The target is a DUF3343 domain-containing protein from a Christensenellaceae bacterium: MKEELSLVIAFDATSDAFAAEDVFRQNGLSGRLIPLPESISAGCGLAWRAESNLEKELTDALKSIDITSAHIYYLIL

The starting design is an 86-residue minibinder: PSRSRVEREVREIYREILREFPPPERPAVREIFEENLDSLVRYFRQQLEELERRGEGTRRGYRRARRKLRRKMRSFFYLQLERLDR

A model of the two together, with the target as the first chain:
Amino acid sequence: MKEELSLVIAFDATSDAFAAEDVFRQNGLSGRLIPLPESISAGCGLAWRAESNLEKELTDALKSIDITSAHIYYLIL
Amino acid sequence: PSRSRVEREVREIYREILREFPPPERPAVREIFEENLDSLVRYFRQQLEELERRGEGTRRGYRRARRKLRRKMRSFFYLQLERLDR
Repeated sequence: MKEELSLVIAFDATSDAFAAEDVFRQNGLSGRLIPLPESISAGCGLAWRAESNLEKELTDALKSIDITSAHIYYLIL
Repeated sequence: PSRSRVEREVREIYREILREFPPPERPAVREIFEENLDSLVRYFRQQLEELERRGEGTRRGYRRARRKLRRKMRSFFYLQLERLDR
């Protein structure tokens, strides 16, 4: 099984994670919600996993709906 | 829409989803739901306010929003159970 570098976005609340998923899909941005990786100690238990080259697009989308609780990590999953 | 009306709807959706889980898993799903009820209500209320703002406060619009929340809640419960199992 190949492990690869992923962009992971953690959220403080479930509502933020759901709203983020909505806006990412509305903008055609690939990725999915995953259980919060054990290496991340804070958050609502959900994270968004995406290709590592999408940081600008994802952060721009979050900004468009005023999500301020997003925490960005680069992890090998 | 008022918080109490939205919460009632969220609880109805939760009860429908709970029946999909095997009885041994239901206590954990119940705990996950109660821990996240406020956040789920906040999300759904925001969704309903947005659809009303867009002029989509119709029977069809509300039905679509409810179906979306149900899908998200179901997926959320499965993801949280997966996290608790590891």

The site on the target has a helical side, where Thr14, Ser15 and the acidic Glu21 and Asp22 flank Phe18. Beside it lies a hydrophobic strand surface of Leu33, Ile34, Pro35 and Leu46, edged by the loop residues Leu36, Glu38 and Gly45. The binder meets this site with its second and third helices.

All structures and outcomes here are computed predictions rather than measurements, and real binding may differ. Each variant is made from the best design so far and compared with it, and every change is in the binder.

Is Ser39Asn/Lys72Leu predicted to be a gain-of-affinity variant?

Result: No, predicted affinity falls sharply. Binder Ser39, on helix 2, hydrogen-bonds to target Thr14 and Ser15, while binder Lys72, on helix 3, lies against target Phe18 and forms salt bridges with Glu21 and Asp22. The variant cannot be reliably placed on the target. Leucine cannot pair with those acids, but the longer side chain at 39 may share the blame.

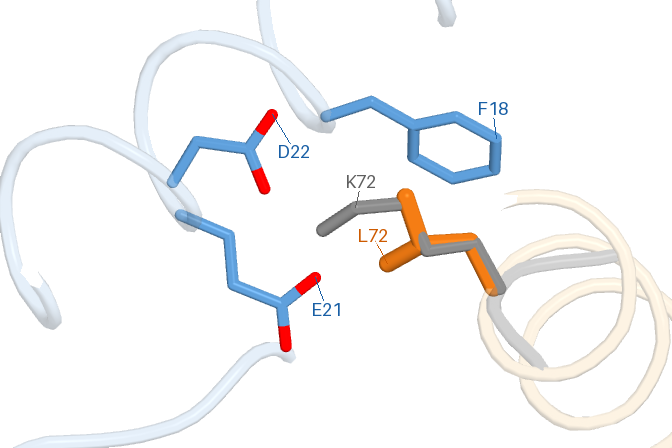
Lys72Leu is laid onto the earlier pose, with the old side chain gray, the new one orange, and target Phe18, Glu21 and Asp22 blue. Throughout, dashed lines are the polar contacts of just the one model drawn; the description keeps to bonds found in a majority of the models.

Is predicted binding increased, decreased or unchanged by Glu82Ala?

Result: Decreased. On binder helix 3, Glu82 rests against target Pro35, which alanine hardly reaches. Binder Gln80 also loses its hydrogen bond to the backbone of target Gly45, and binder Arg83 loses contact with that glycine. The longer side chain may help seat this whole end of the helix.

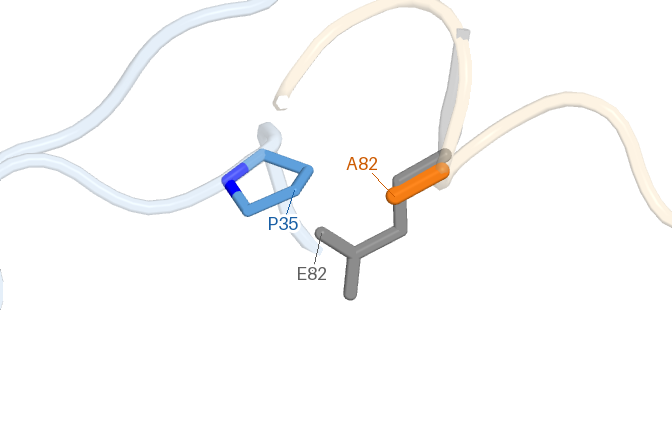
Glu82Ala is shown beside target Pro35.

Would Tyr43His/Lys72Phe be expected to hurt the binder's grip?

Result: Yes, modelled binding is much weaker, with no dependable placement. Binder Tyr43, on helix 2, contacts target Ser15 and Phe18 and hydrogen-bonds to Asp22. Histidine is shorter, and phenylalanine at 72 has no charge, so the pair probably leaves the target's acidic patch short of partners.

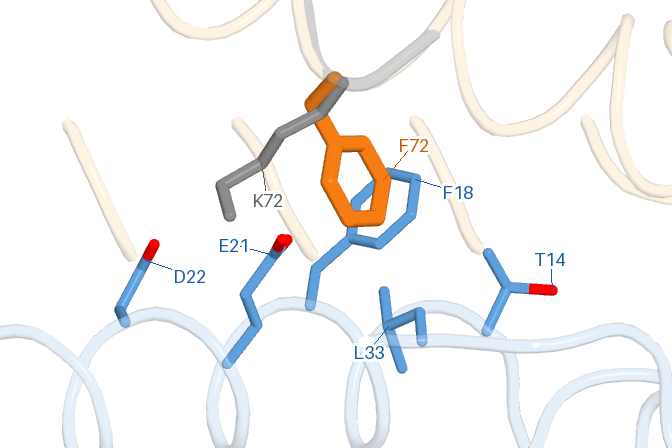
Lys72Phe is overlaid on the earlier pose near target Phe18, Glu21 and Asp22.

Is Arg5Gly a gain-of-affinity change in the prediction?

Result: Yes, predicted affinity improves, and the change is carried forward. Position 5 sits on binder helix 1, where neither arginine nor glycine makes lasting contact with the target. The contacts do not explain this gain.

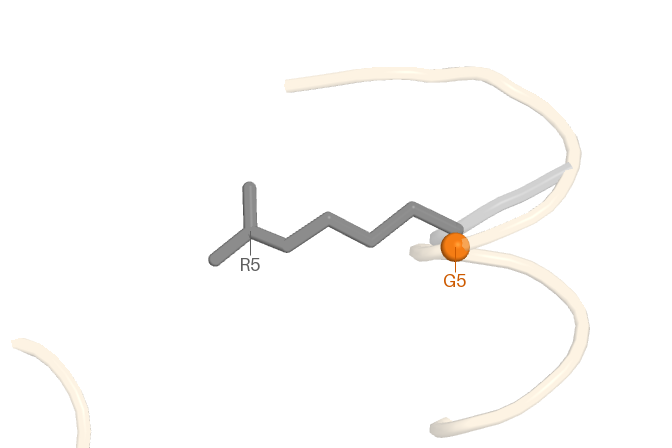
Arg5Gly is shown with no target residue near enough to draw.

Does Tyr43Phe leave computed binding increased, decreased or unchanged?

Result: Decreased. The ring still lies against target Ser15 and Phe18, but without its hydroxyl it loses the hydrogen bond to Asp22. A new hydrogen bond from binder Arg83 to the backbone of target Leu36 does not make up the difference. This suggests that the tyrosine's polar tip has value of its own.

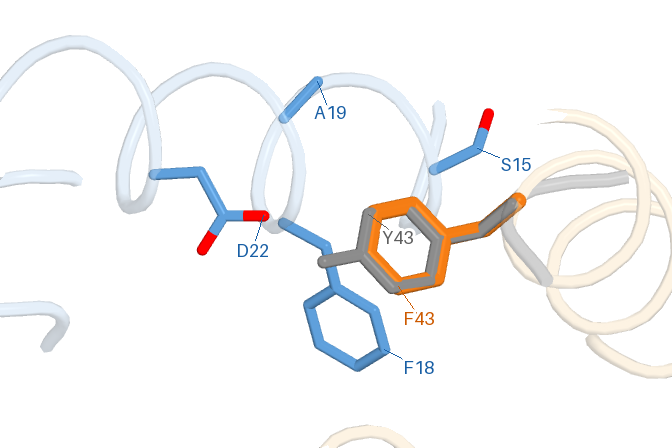
Tyr43Phe is shown with target Ser15, Phe18, Ala19 and Asp22.

Would Leu79Asp hurt the modelled grip on the target?

Result: Yes, it is predicted to weaken binding greatly. Leu79, on binder helix 3, nestles among target Leu33, Ile34, Pro35 and Leu46. With aspartate, no convincing complex emerges, probably because a charge pressed against this nonpolar surface gives up water and finds no partner.

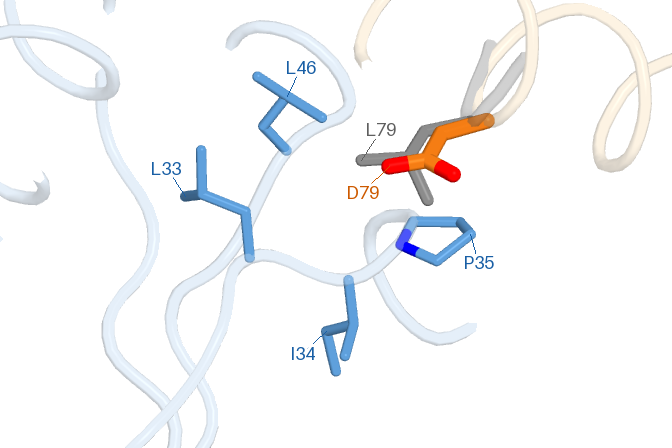
Leu79Asp is laid onto the earlier pose among target Leu33, Ile34, Pro35 and Leu46.

Does Tyr14Phe/Arg86Gln bring a predicted gain in affinity?

Result: No, computed affinity is about the same, and the variant is set aside. Binder position 14, on helix 1, has no stable target contact with either ring. At the binder's tail, Gln86 just grazes target Glu38, where arginine made no persistent contact.

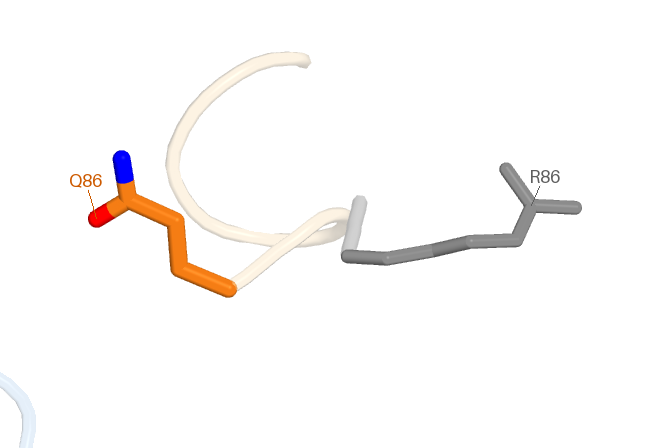
Arg86Gln is shown with no target residue within drawing range.

Is expected binding increased, decreased or unchanged with Lys68Val?

Result: Decreased, by a wide margin. Lys68, on binder helix 3, forms a salt bridge with target Asp22. Valine is short, uncharged and less suited to a helix, and the variant finds no well-defined position on the target. The loss from this single change suggests that the charge pair matters.

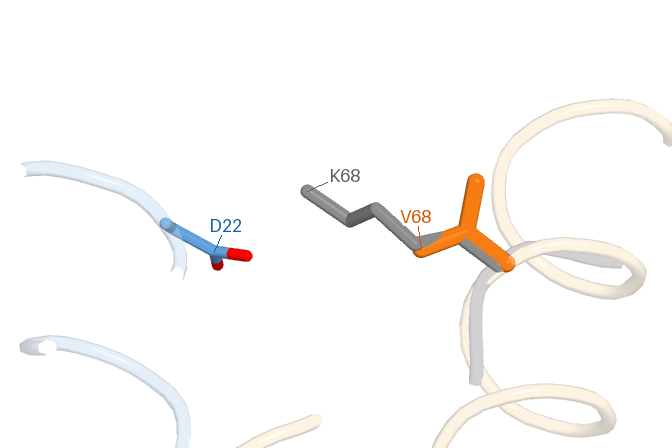
Lys68Val is overlaid on the earlier pose opposite target Asp22.

Would Asn36Phe/Leu79Val be expected to loosen the binder's hold?

Result: Yes, predicted binding is far weaker, and the bound arrangement becomes uncertain. Binder Asn36, on helix 2, hydrogen-bonds to target Thr14, which a phenylalanine side chain cannot do. Valine at 79 has less reach toward the hydrophobic strands. Either change could be responsible.

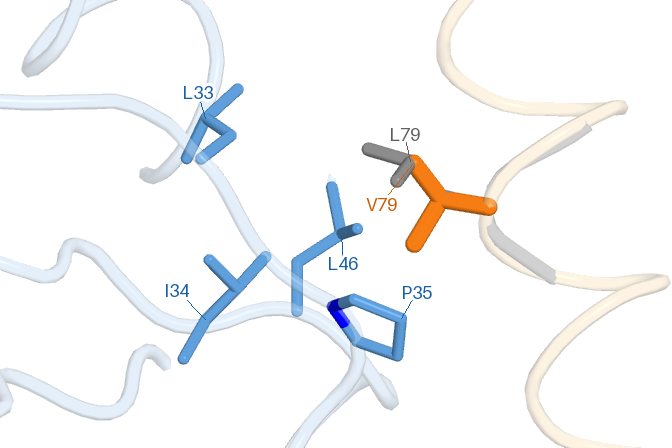
Leu79Val is laid onto the earlier pose with target Leu33, Ile34, Pro35 and Leu46.

Is Arg42Gln/Phe76Thr a gain-of-affinity variant as modelled?

Result: No, it greatly reduces predicted affinity and leaves no trustworthy placement. Binder Arg42, on helix 2, only brushes target Ala13 and Ser15, whereas binder Phe76, on helix 3, covers target Thr14, Phe18 and Leu46. Putting a small, polar threonine on that largely nonpolar patch seems the likelier cause, though neither change is tested alone.

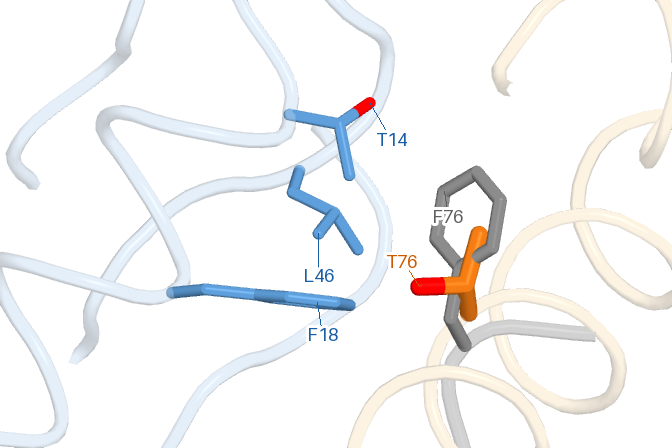
Phe76Thr is overlaid on the earlier pose beside target Thr14, Phe18 and Leu46.

Does Leu79Ile leave predicted binding increased, decreased or unchanged?

Result: Decreased, and greatly. Isoleucine keeps contact with target Leu33, Pro35 and Leu46 but loses Ile34, and binder Gln80 loses both its hydrogen bond and its packing with target Gly45. Since the two side chains are equal in size and both hydrophobic, shape appears to matter: branching nearer the backbone may unsettle the local fit.

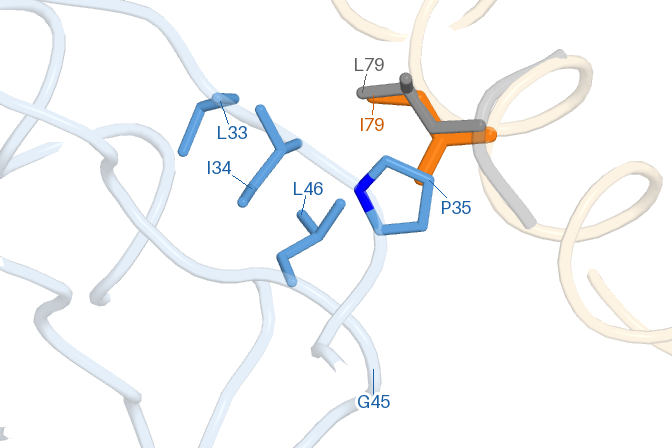
Leu79Ile is shown with target Leu33, Ile34, Pro35, Gly45 and Leu46.

Would Gln47Ala/Gln80Ser hurt the computed grip?

Result: Yes, binding is expected to weaken severely, and no reliable complex is found. Binder Gln47, on helix 2, only skims target Asp22, while binder Gln80, on helix 3, lies against target Gly45 and hydrogen-bonds to its backbone. Serine is probably too short to make that bond, although the change at 47 may contribute.

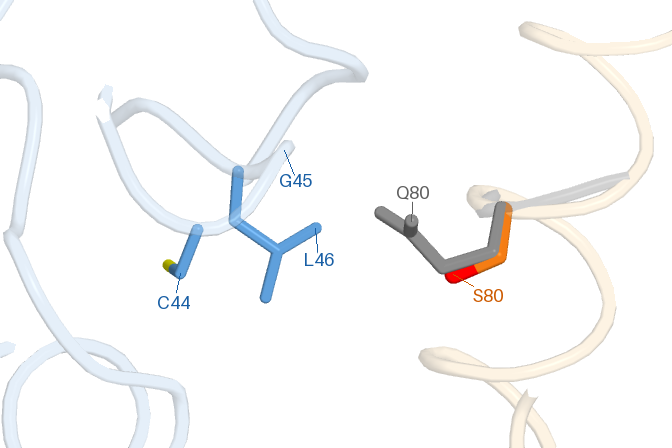
Gln80Ser is laid onto the earlier pose near target Cys44, Gly45 and Leu46.

Is Glu49Ala/Arg86Gln predicted to be a gain-of-affinity variant?

Result: Yes, modelled affinity improves, and both changes join Arg5Gly in the best design so far. Binder Gln86 now rests against target Glu38, a contact arginine did not sustain. Position 49, on binder helix 2, has no lasting target contact before or after, though alanine generally favors helices. Arg86Gln brought no gain when paired with Tyr14Phe, so it cannot be given the credit alone.

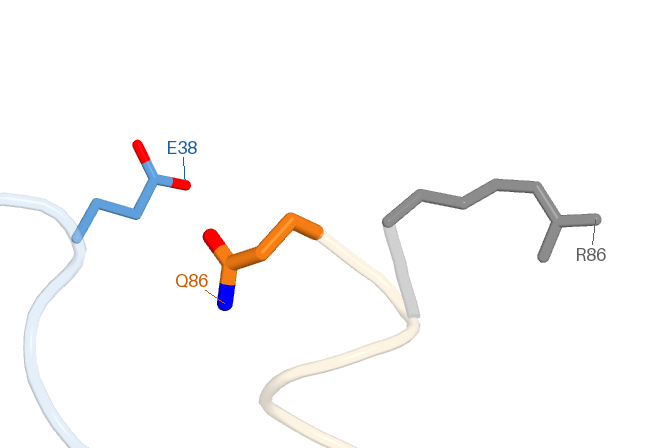
Arg86Gln is shown beside target Glu38.

Is modelled binding increased, decreased or unchanged by Arg42Lys/Phe76Leu?

Result: Increased, and both changes are kept. Binder Lys42 grazes target Ser15, as the arginine did. Binder Leu76 retains contact with target Leu46 but gives up the ring's contacts with Thr14 and Phe18, so the contacts alone do not explain the gain. Leucine, unlike the threonine tried earlier, is strongly hydrophobic and comfortable in a helix, but its effect cannot be separated from that of the lysine.

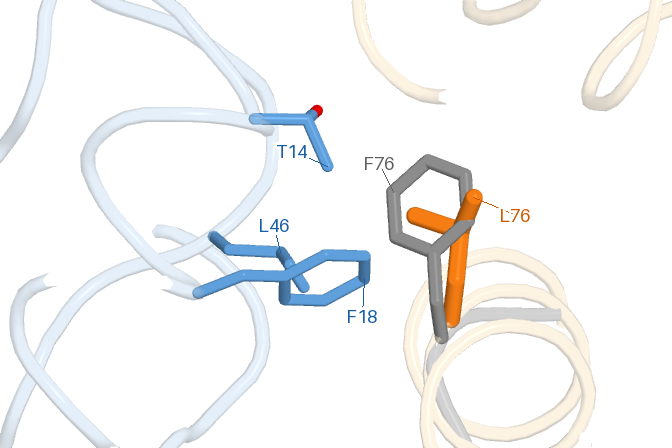
Phe76Leu is shown with target Thr14, Phe18 and Leu46.

Would Leu79Val/Gln80Tyr be expected to hurt the binder's grip?

Result: Yes, predicted binding drops steeply. Binder Val79 still meets target Ile34, Pro35 and Leu46 but no longer reaches Leu33. Binder Tyr80 keeps the hydrogen bond and packing with target Gly45 and adds contact with Leu46. A poorer fit at 79 would agree with the other variants there, though the bulky tyrosine may carry its own cost.

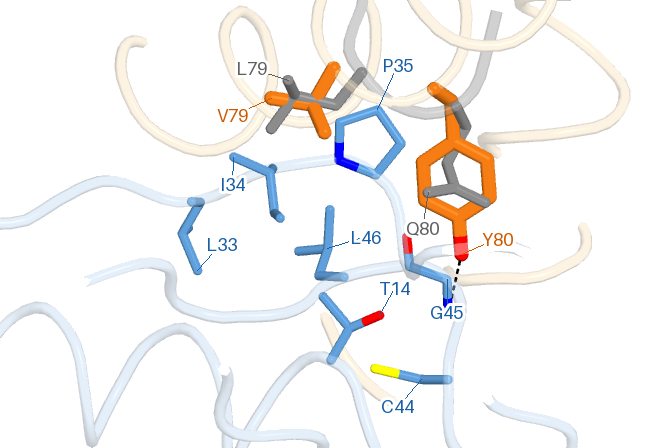
Leu79Val/Gln80Tyr is shown with target residues including Leu33, Ile34, Pro35, Gly45 and Leu46.

Is Tyr43Met a gain-of-affinity change in the prediction?

Result: No, computed affinity is much lower, and the binder has no clear position on the target. Methionine offers neither the ring that lies against target Ser15 and Phe18 nor the hydroxyl that bonds to Asp22. Together with the milder loss for phenylalanine, this suggests that both parts of the tyrosine contribute.

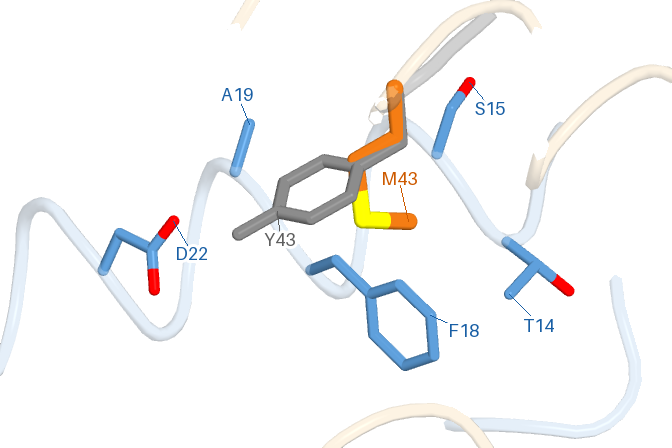
Tyr43Met is overlaid on the earlier pose near target Ser15, Phe18 and Asp22.

Does Ser39Asp/Glu82His leave predicted binding increased, decreased or unchanged?

Result: Decreased, by a large amount. The binder shifts on the target, losing the hydrogen bonds from position 39 to target Thr14 and Ser15 and the contact from 82 to target Pro35. Neither new side chain finds a stable partner, and binder Arg83 comes away from target Leu36. Aspartate cannot donate hydrogen bonds as serine's hydroxyl does, which may explain part of the loss, but histidine could also be at fault.

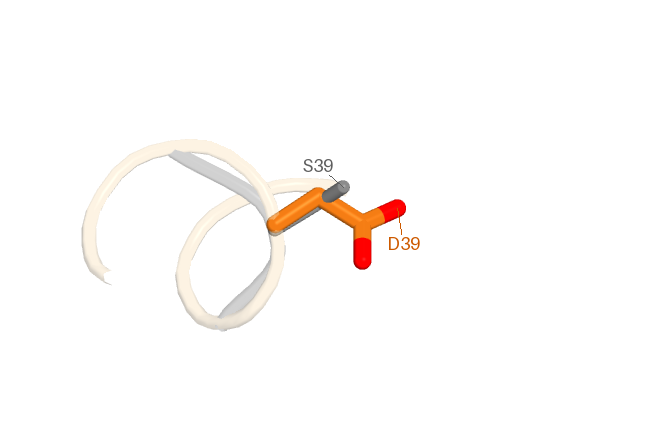
Ser39Asp is shown with the old binder laid onto the new pose and no target residue close enough to draw.

The best design overall carries Arg5Gly/Arg42Lys/Glu49Ala/Phe76Leu/Arg86Gln. Its interface is modelled with confidence, and it is predicted to bind far better than the starting design.

Its sequence is: PSRSGVEREVREIYREILREFPPPERPAVREIFEENLDSLVKYFRQQLAELERRGEGTRRGYRRARRKLRRKMRSLFYLQLERLDQ

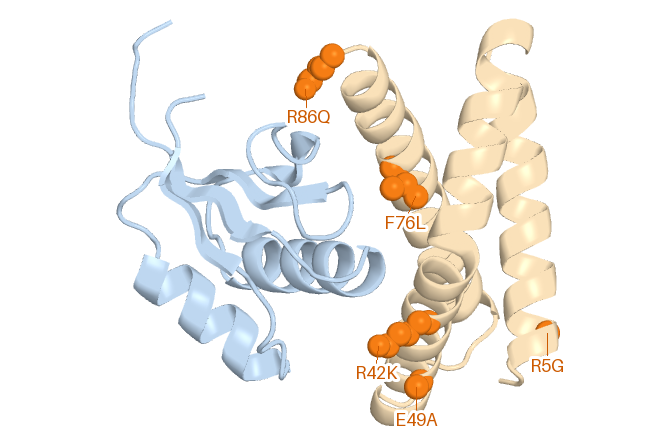
The final complex is shown with the target pale blue, the binder pale orange, and the side chains that differ from the start as orange spheres.

What does this target want from a binder?

On the target's helical side, the predictions favor well-placed polar partners around Phe18. Binder Asn36 and Ser39 supply hydrogen bonds in the region of target Thr14 and Ser15, and binder Leu40 lies against target Phe18. Binder Tyr43 offers both a ring for that phenylalanine and a hydroxyl for target Asp22. Long, positive side chains at binder positions 68 and 72 complement the acidic patch of target Glu21 and Asp22. The evidence is most direct for 43 and 68, where single changes are tested.

On the strand side, the predictions favor leucine specifically at binder position 79, with a hydrophobic neighbor at 76, where a ring is not required. They also favor binder Gln80 reaching the backbone of target Gly45, and binder Glu82 and Arg83 resting against target Pro35.

The predictions argue against putting a charge or a beta-branched side chain at binder position 79, removing the ring or hydroxyl at 43, shortening 82, or replacing the lysines at 68 and 72 with nonpolar residues. With less certainty, since they come in pairs with other changes, they also disfavor phenylalanine at 36, asparagine or aspartate at 39, threonine at 76, and serine or tyrosine at 80.